Nanobody variants on an Asp23/Gls24 family protein from Clostridia

The surface this binder covers is a mixed one: an exposed β-strand edge with alternating greasy and polar side chains, a neighbouring helix with polar and acidic residues, and loops that add a positive charge. It belongs to the target, an Asp23/Gls24 family envelope stress response protein from Clostridia. The binder is a nanobody that reaches it with its second and third binding loops, CDR2 and CDR3. All structures and binding outcomes here are computed; none has been measured in a laboratory.

Target sequence: MTEIKGSHFIADEVIAAIAINAAQEIDNITIVTGIAEGFVEKFGRKQTRGIRVEQDEEGLKLEMKIIVYYGINIPEICGKVQDIIIKQVENLTGLKVISIDINVSGINTQSAALDTES
Starting binder: QVQLVESGGGSVQAGGSLRLSCAASGTTLSTYTVGWFRQAPGKEREGVAALLGAEGIEYYADSVKGRFTVSLDNAKNTVYLQMNSLKPEDTALYYCAAIRNRNEISLYPENYDYWGQGTQVTVSA

This is the structural model for those sequences.
């Protein structure tokens, strides 16, 4: 009897979805998707929910853009985002996360308390 | 059952202004991320602007930054797209779209669950 399954391939968009869903558990950040330039190498502008995913033999390299609320400890929140993404991606895919780059692309100065006044 | 209805489209000369409206029923838009998209003939649908509901975070495509402004009127449950300094290349069918707020703002059309039927904007030279 021949085993015909071959190998398991986890598409970049599945990995991106896991990472985004994991990060969405973190309060005081907004995830920015849909305009990432880092996906040009994939047959034009192939989007993986707008975050960068790179898979190779060593594992996964991820890049995510976020907006943070003013007054948040940025290194601390970035670390929390990295930790939750690593945990969920490795748990659900079995792939090793080599790096996660968090690009803090902006600051929300008033939305949590005074969004109606902006 | 979320329903979105766009209005405010029409014809205008280059340099003019239009304001599009996206009225929602079946939900409260302040708990959603709302996006504006457009599709010109022969081209793919592209993101124009997005608004993260109650947080008021705005995000714009480079091609419209400084000319277009998105806003939410909670009382009318309506999102607006103010389009100033219009150019012929802004001619397109404009759609609003929405997805539940998950602390994500996006110009990626595949992220959105609910769509309106579209309103035509035509900008003549």
């Amino acid at each position: 009897m021949t085993e015909i399954k071959g190998s398991h391939f986890i598409a970049d968009e599945v990995i991106a979805a896991i990472a985004i869903n994991a990060a969405q558990e973190i309060d005081n950040i907004t995830i920015v998707t849909g305009i990432a330039e880092g996906f040009v190498e994939k047959f034009g502008r192939k989007q993986t929910r707008g975050i960068r995913v790179e898979q190779d033999e060593e594992g996964l390299k991820l890049e995510m853009k976020i907006i943070v609320y003013y007054g948040i400890n940025i290194p601390e929140i970035c670390g929390k985002v990295q930790d939750i993404i690593i945990k969920q991606v490795e748990n659900l895919t079995g792939l090793k996360v080599i790096s996660i780059d968090i690009n803090v692309s902006g600051i929300n100065t008033q939305s949590a308390a005074l969004d109606t006044e902006s | 059952q979320v329903q979105l209805v766009e209005s405010g489209g029409g014809s205008v000369q280059a340099g003019g202004s239009l304001r599009l409206s996206c009225a929602a029923s079946g939900t409260t838009l302040s708990t959603y991320t709302v996006g504006w998209f457009r599709q010109a003939p022969g081209k793919e649908r592209e993101g124009v602007a997005a608004l993260l509901g109650a947080e008021g975070i705005e995000y714009y495509a480079d091609s419209v930054k400084g000319r277009f402004t998105v806003s939410l009127d909670n009382a009318k449950n309506t999102v607006y797209l103010q389009m100033n300094s219009l150019k012929p290349e802004d001619t397109a069918l404009y759609y609003c779209a929405a997805i539940r707020n998950r602390n994500e703002i996006s110009l990626y059309p595949e992220n959105y669950d609910y769509w309106g039927q579209g309103t035509q904007v035509t900008v003549s030279a």

Numbering runs sequentially along each chain, not by an antibody scheme. In the starting model, binder CDR3 residues N103, I105 and L107 pair backbone to backbone with target strand residues I31 and T33. Around them, binder L52, I57 and Y59 from CDR2 rest on target T30, N108, V32 and I35. This starting binder is the first template; a variant replaces it only when predicted to bind better.

1. The substitutions are E104G and Y108L, both in CDR3. In the template, E104 hydrogen-bonds to target Q24 and T33 and forms a salt bridge with R49, while Y108 lies against G34 and R49. With both in place, the binder is predicted to underperform the template by a wide margin, and the template stays. The model offers no reliable placement, so new contacts cannot be read. Glycine has no side chain to replace glutamate's polar contacts, which may contribute, but the two changes are not separated.

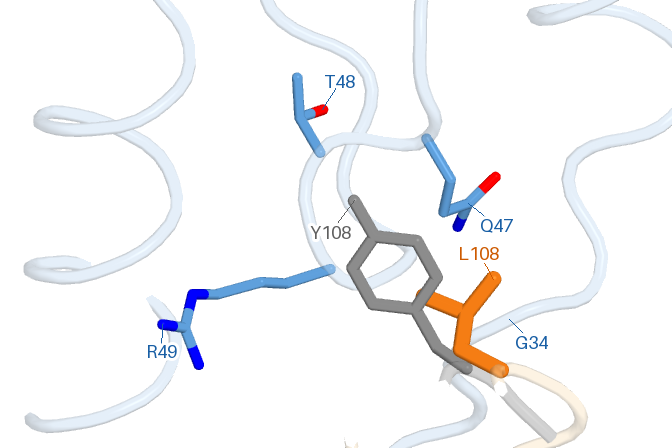
Close-up of Y108L, with the old side chain in gray, the new one in orange and target residues G34, Q47, T48 and R49 in blue. Each close-up shows one of several predicted models, with close polar atoms joined by dashes; the description keeps to bonds found in a majority of the models.

2. This variant carries N103P and L107E. Both template residues pair through their backbones, N103 with target I31 and L107 with T33, and L107 also covers I35. With these substitutions, the predicted hold on the target loosens greatly, and the template is kept. Again no dependable pose emerges. Proline lacks the backbone hydrogen that such pairing can use, and glutamate puts charge where a greasy side chain sat; either could be to blame.

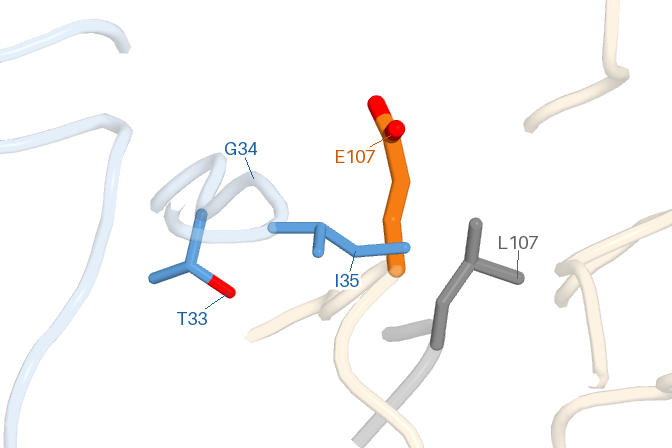
Close-up of L107E beside target residues T33, G34 and I35.

3. Here the substitutions are gentler: E104D and Y108F. The template's E104 bonds to target Q24, T33 and R49, and Y108 packs against G34 and R49. What this variant does to predicted binding, relative to the template, is reduce it, plainly though less drastically than a collapse; the template remains. The pose is too uncertain to give new contacts. Aspartate keeps the charge on a shorter side chain and phenylalanine keeps the ring without the hydroxyl, so reach or polarity may matter, but the pair leaves this open.

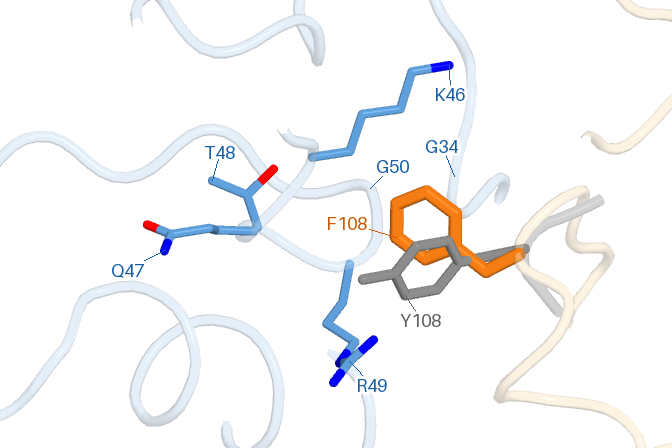
Close-up of Y108F near target residues G34, K46, Q47, T48, R49 and G50.

4. G56S changes a CDR2 glycine that has no lasting contact with the target. Predicted affinity versus the template is similar, so the template does not change. S56 only grazes target Q110, which fits a small polar side chain added at the margin of the interface.

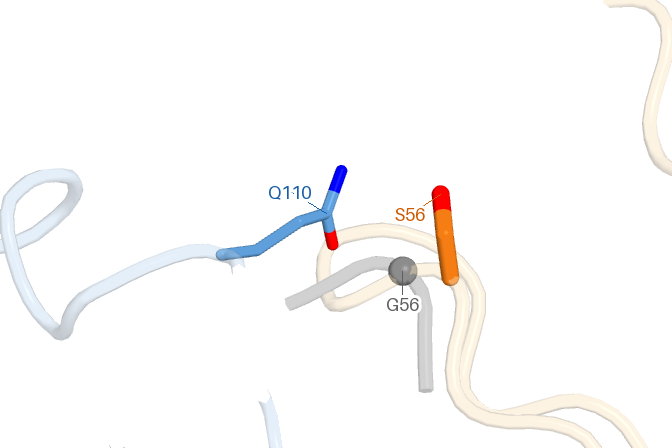
Close-up of G56S and target residue Q110.

5. The variant combines G53A in CDR2 with E104L in CDR3. G53 touches nothing steadily; E104 holds target Q24, T33 and R49 through polar and charged contacts. For this binder, the pair helps predicted binding, and the variant becomes the template. A53 still makes no steady contact, whereas L104 now packs on I31. Binder E55 gains a hydrogen bond to Y69, and the N103 side chain one to the backbone of Q24, while R102 loses its backbone bond to Q24. Greasy leucine against greasy isoleucine is a plausible reason, though G53A is not ruled out.

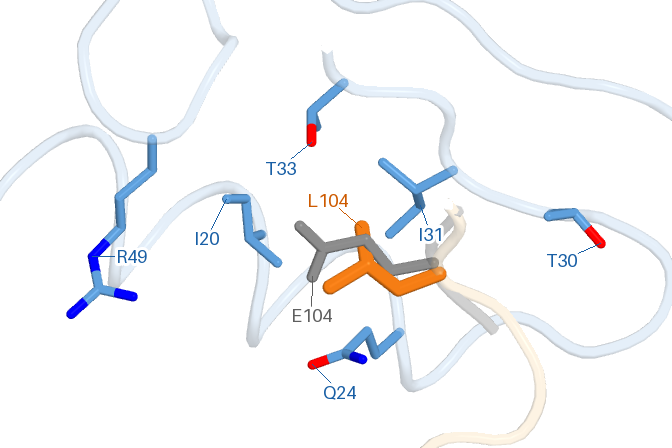
Close-up of E104L with target residues I20, Q24, T30, I31, T33 and R49.

6. I57L alters a CDR2 residue that, in the current template, packs on target T30, I67 and N108. If you make this substitution, predicted binding stays put, and the template is retained. L57 keeps T30 and I67 but lets go of N108; binder E110 also no longer sits close to like-charged E13. Leucine and isoleucine are similar in size and greasiness, which probably explains the tolerance.

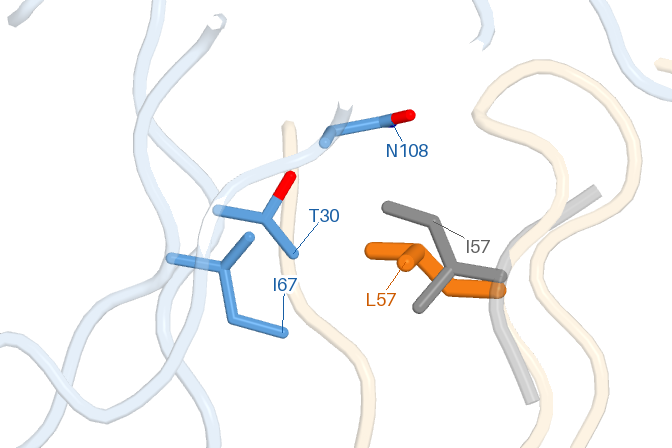
Close-up of I57L with target residues T30, I67 and N108.

7. Two glutamates become arginines: E58R in CDR2 and E110R in CDR3. E58 has no steady partner, and E110 sits near target E13, which carries the same negative charge. With both in place, the binder is predicted to outbind the template, and it takes over that role. R58 forms a salt bridge with D115, and R110 forms one with E13. Opposite charges in place of neutral or repulsive surroundings likely help, but the share of each arginine is unknown.

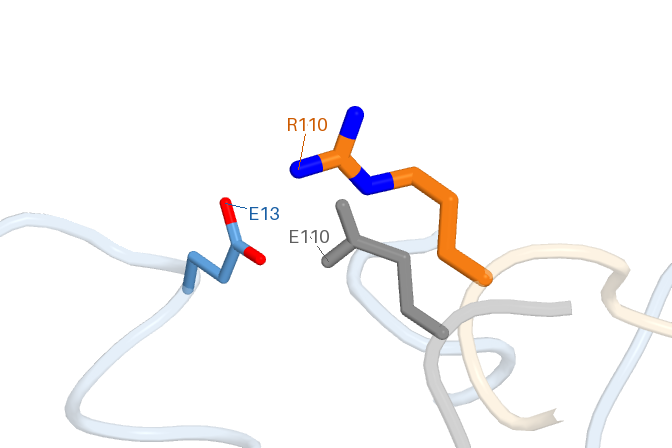
Close-up of E110R facing target residue E13.

8. I105V trims a central CDR3 residue that packs on target T30 and V32 and pairs by backbone with I31 and T33. The predicted hold on the target is unchanged, and the template stands. V105 keeps every one of those contacts, although binder L52 loses its packing on T30. Valine is slightly smaller but equally nonpolar, a likely reason the swap is absorbed.

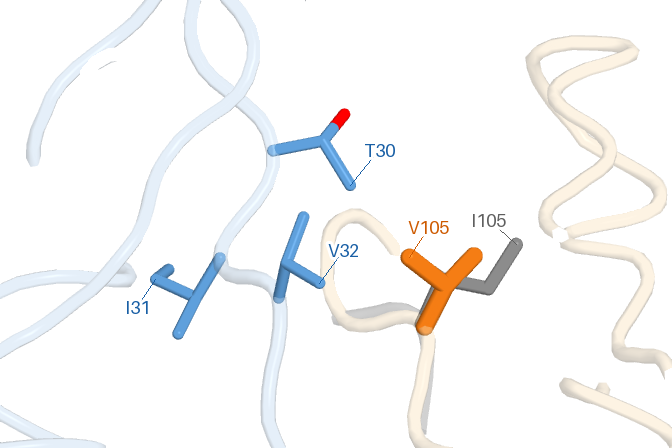
Close-up of I105V with target residues T30, I31 and V32.

9. The substitutions are G56L and L104T. G56 makes only glancing contact with target A113 and L114; L104 packs on I31. What the variant does to predicted binding is reduce it sharply, so the template holds. L56 packs on D115, and T104 still touches I31 while adding a hydrogen bond to Q24. The N103 side chain trades its bond to Q24 for one to the backbone of I26. These contacts do not account for so large a drop; less greasy surface at 104 may be part of it.

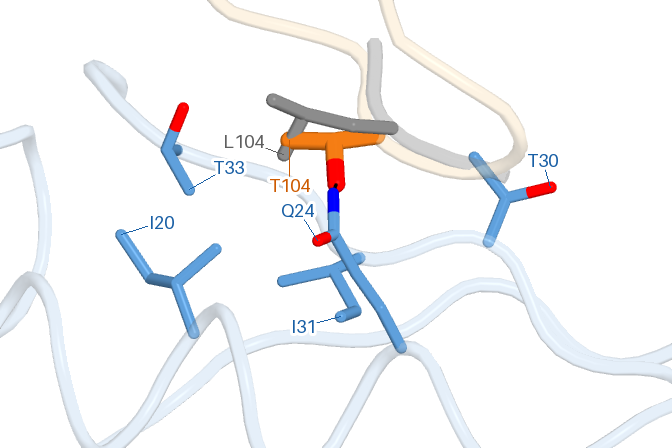
Close-up of L104T with target residues I20, Q24, T30, I31 and T33.

10. L52N and R58T both fall in CDR2. L52 packs on target T30, and R58 holds D115 in a salt bridge. Predicted affinity versus the template is lower, and the template is unchanged. Neither N52 nor T58 keeps a steady contact, while N103 again swaps its bond to Q24 for the backbone of I26. Losing a greasy contact and a charge pair together fits the decline, without showing which counts more.

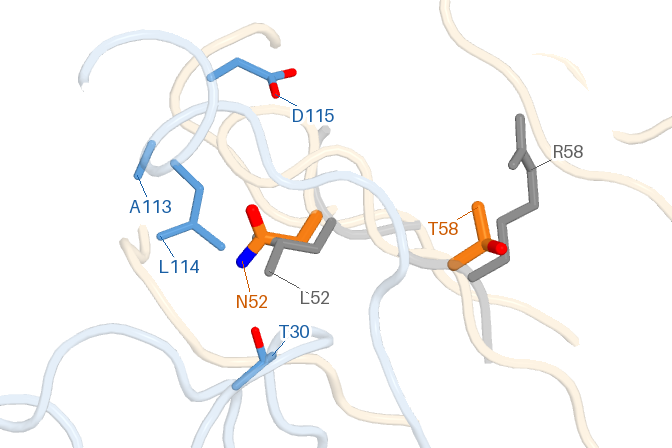
Close-up of L52N and R58T with target residues T30, A113, L114 and D115.

11. This variant pairs I57V with N111D. I57 packs on target T30 and N108; N111 hydrogen-bonds to T33 and R49. For this binder, the pair is predicted to be binding-neutral, and the template carries on. V57 keeps only N108, while D111 keeps T33 and forms a salt bridge with R49. E55 gains a backbone bond to N108, but L104 loses I31. The new charge pair may offset the lost packing.

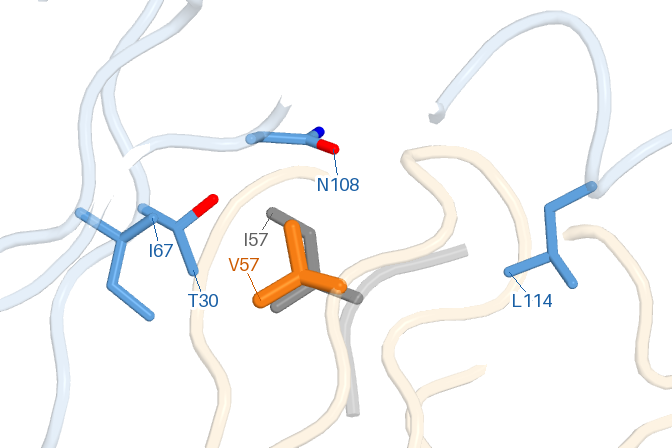
Close-up of I57V with target residues T30, I67, N108 and L114.

12. N101S changes a CDR3 residue that only brushes target Q24. If you make this substitution, predicted binding goes up, and the variant becomes the template. S101 hydrogen-bonds to Q24. Elsewhere, E55 packs on Y69, L104 reaches I20, and N103 bonds to the backbone of I26 but drops a bond to Q24; I57 leaves N108. A compact polar side chain seems to suit polar Q24, and here the effect belongs to a single substitution.

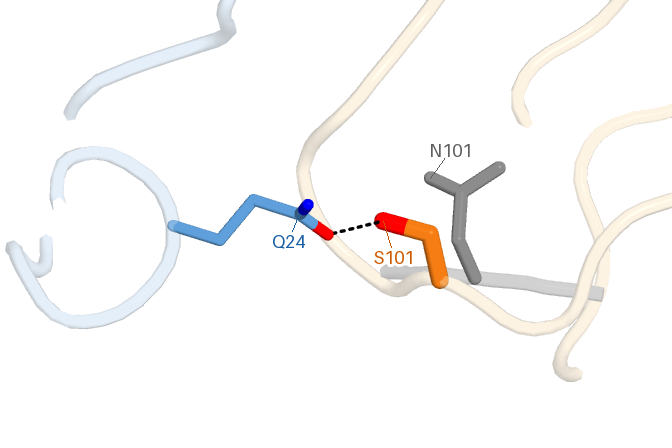
Close-up of N101S beside target residue Q24.

13. The substitutions are S106R and Y108F. S106 hydrogen-bonds to target T33, including its backbone, and Y108 packs on R49 and G50. With both in place, the binder is predicted to fall far short of the template, which stays. No trustworthy pose results. Arginine is much bulkier than serine and brings a positive charge to a region that already holds R49, a possible cause, but Y108F cannot be excluded.

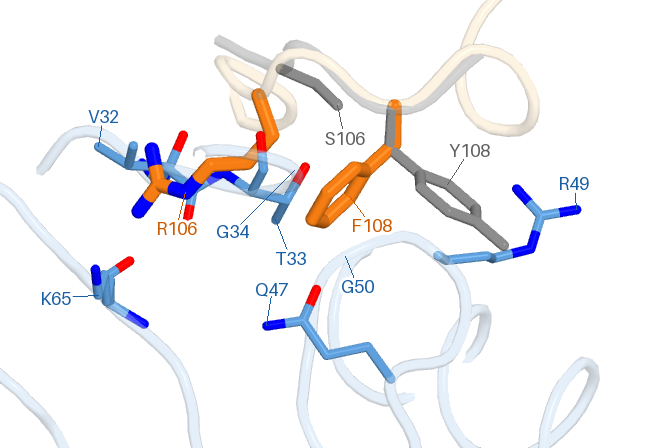
Close-up of S106R and Y108F, the variant laid onto the earlier design's pose, with target residues I31, V32, T33, G34, Q47, R49, G50 and K65.

14. N103F stands alone. The N103 side chain bonds to the backbones of target Q24 and I26 and packs on Q24, while its backbone pairs with I31. With phenylalanine, the predicted hold on the target loosens severely, and the template is kept. F103 retains the backbone pairing and packs on Q24 and I31, and I57 regains N108. Yet S101 loses Q24, R102 loses its salt bridge with D27, and L104 loses I20. A large ring that cannot make asparagine's hydrogen bonds probably disturbs its neighbours.

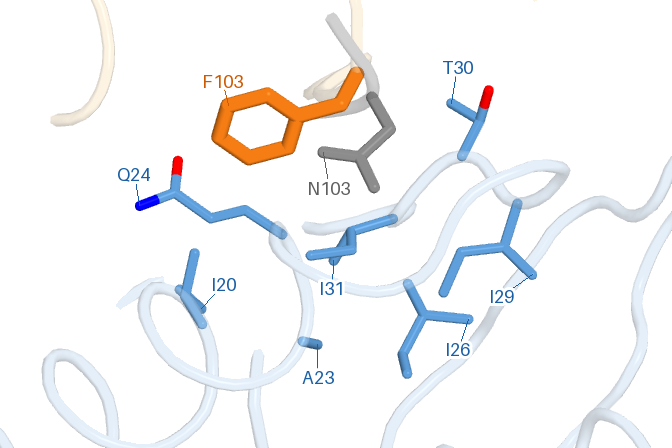
Close-up of N103F with target residues I20, A23, Q24, I26, I29, T30 and I31.

15. L52N returns, now with R102P. L52 packs on target T30, and R102 forms a salt bridge with D27. What this variant does to predicted binding is reduce it heavily, leaving the template in place. The pose shifts: N52 barely meets T30, P102 has no steady contact, N103 loses the backbone of I26, and L104 loses I20 and Q24. I57 gains I67 and N108, and E55 a backbone bond to N108. Proline cannot replace arginine's charge, a likely but unisolated factor.

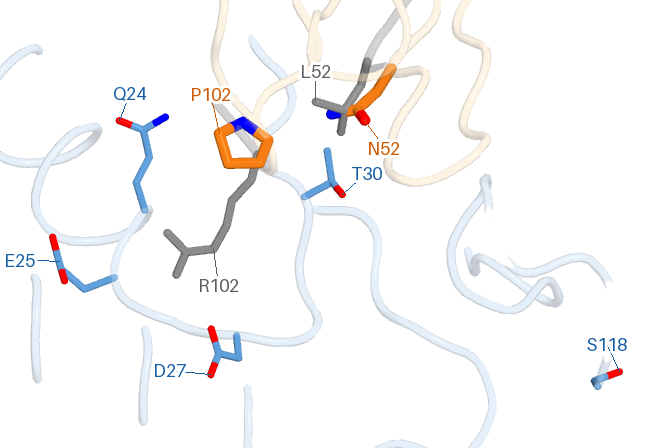
Close-up of L52N and R102P with target residues Q24, E25, D27, T30 and S118.

16. A54T and Y59R sit in CDR2. A54 has no steady contact, and Y59 packs on target V32. Predicted affinity versus the template is far lower, and the template survives. The binder now adopts a different pose, in which R59 packs on G79 and K80, bonds to the backbone of G79 and forms a salt bridge with D83; T54 touches nothing steadily. Replacing an aromatic side chain with a charged one may favor that other site, though A54T came along too.

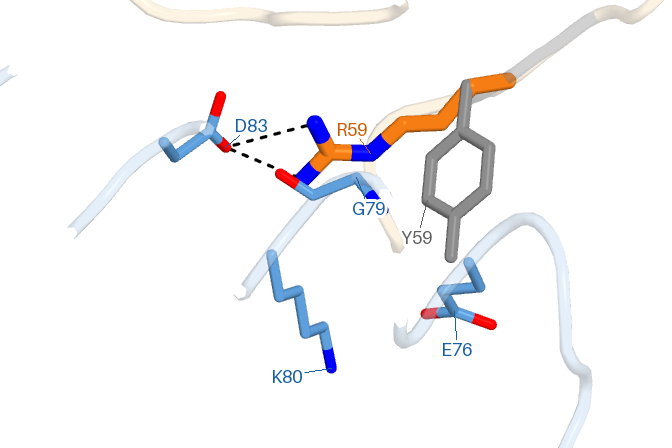
Close-up of Y59R, the old binder laid onto the new pose, with target residues E76, G79, K80 and D83.

The best design is therefore the variant from paragraph 12, which carries G53A, E58R, N101S, E104L and E110R. It is predicted to bind far better than the starting binder, with moderate confidence in its modelled interface.

Final binder: QVQLVESGGGSVQAGGSLRLSCAASGTTLSTYTVGWFRQAPGKEREGVAALLAAEGIRYYADSVKGRFTVSLDNAKNTVYLQMNSLKPEDTALYYCAAIRSRNLISLYPRNYDYWGQGTQVTVSA

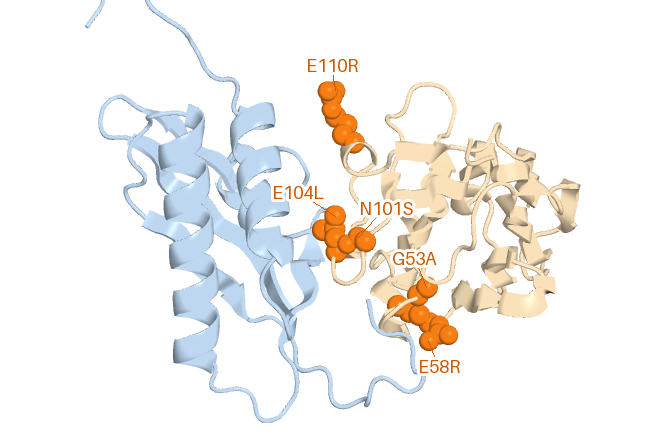
The whole final complex, target in pale blue and binder in pale orange, with the side chains that differ from the start as orange spheres.

What this target wants, as far as the predictions favor anything, is a CDR3 that lines up with the strand at I31 and T33, flanked by side chains matched to their neighbours. Position 103 should stay asparagine: phenylalanine alone is costly, and proline fails in company. Position 101 favors serine, facing Q24. Position 104 appears to prefer leucine, near I20 and I31, over glutamate, glycine, aspartate or threonine, though every test there was paired. Position 105 needs a nonpolar side chain, and valine serves as well as isoleucine. Position 57 accepts similar greasy residues.

Arginine at 58 and 110 suits acidic D115 and E13, and arginine at 102 suits D27, but none of these was isolated. Keep L52, Y59, S106, L107 and Y108 unless a single substitution shows otherwise, since each change there came in a losing pair. Position 56 tolerates serine, and aspartate at 111 was neutral alongside I57V. Above all, avoid proline in the CDR3 stretch that meets the target, bulk at 103, and charge in place of the greasy or aromatic contacts at 107 and 59. Testing the paired substitutions one at a time would settle most of the remaining doubt.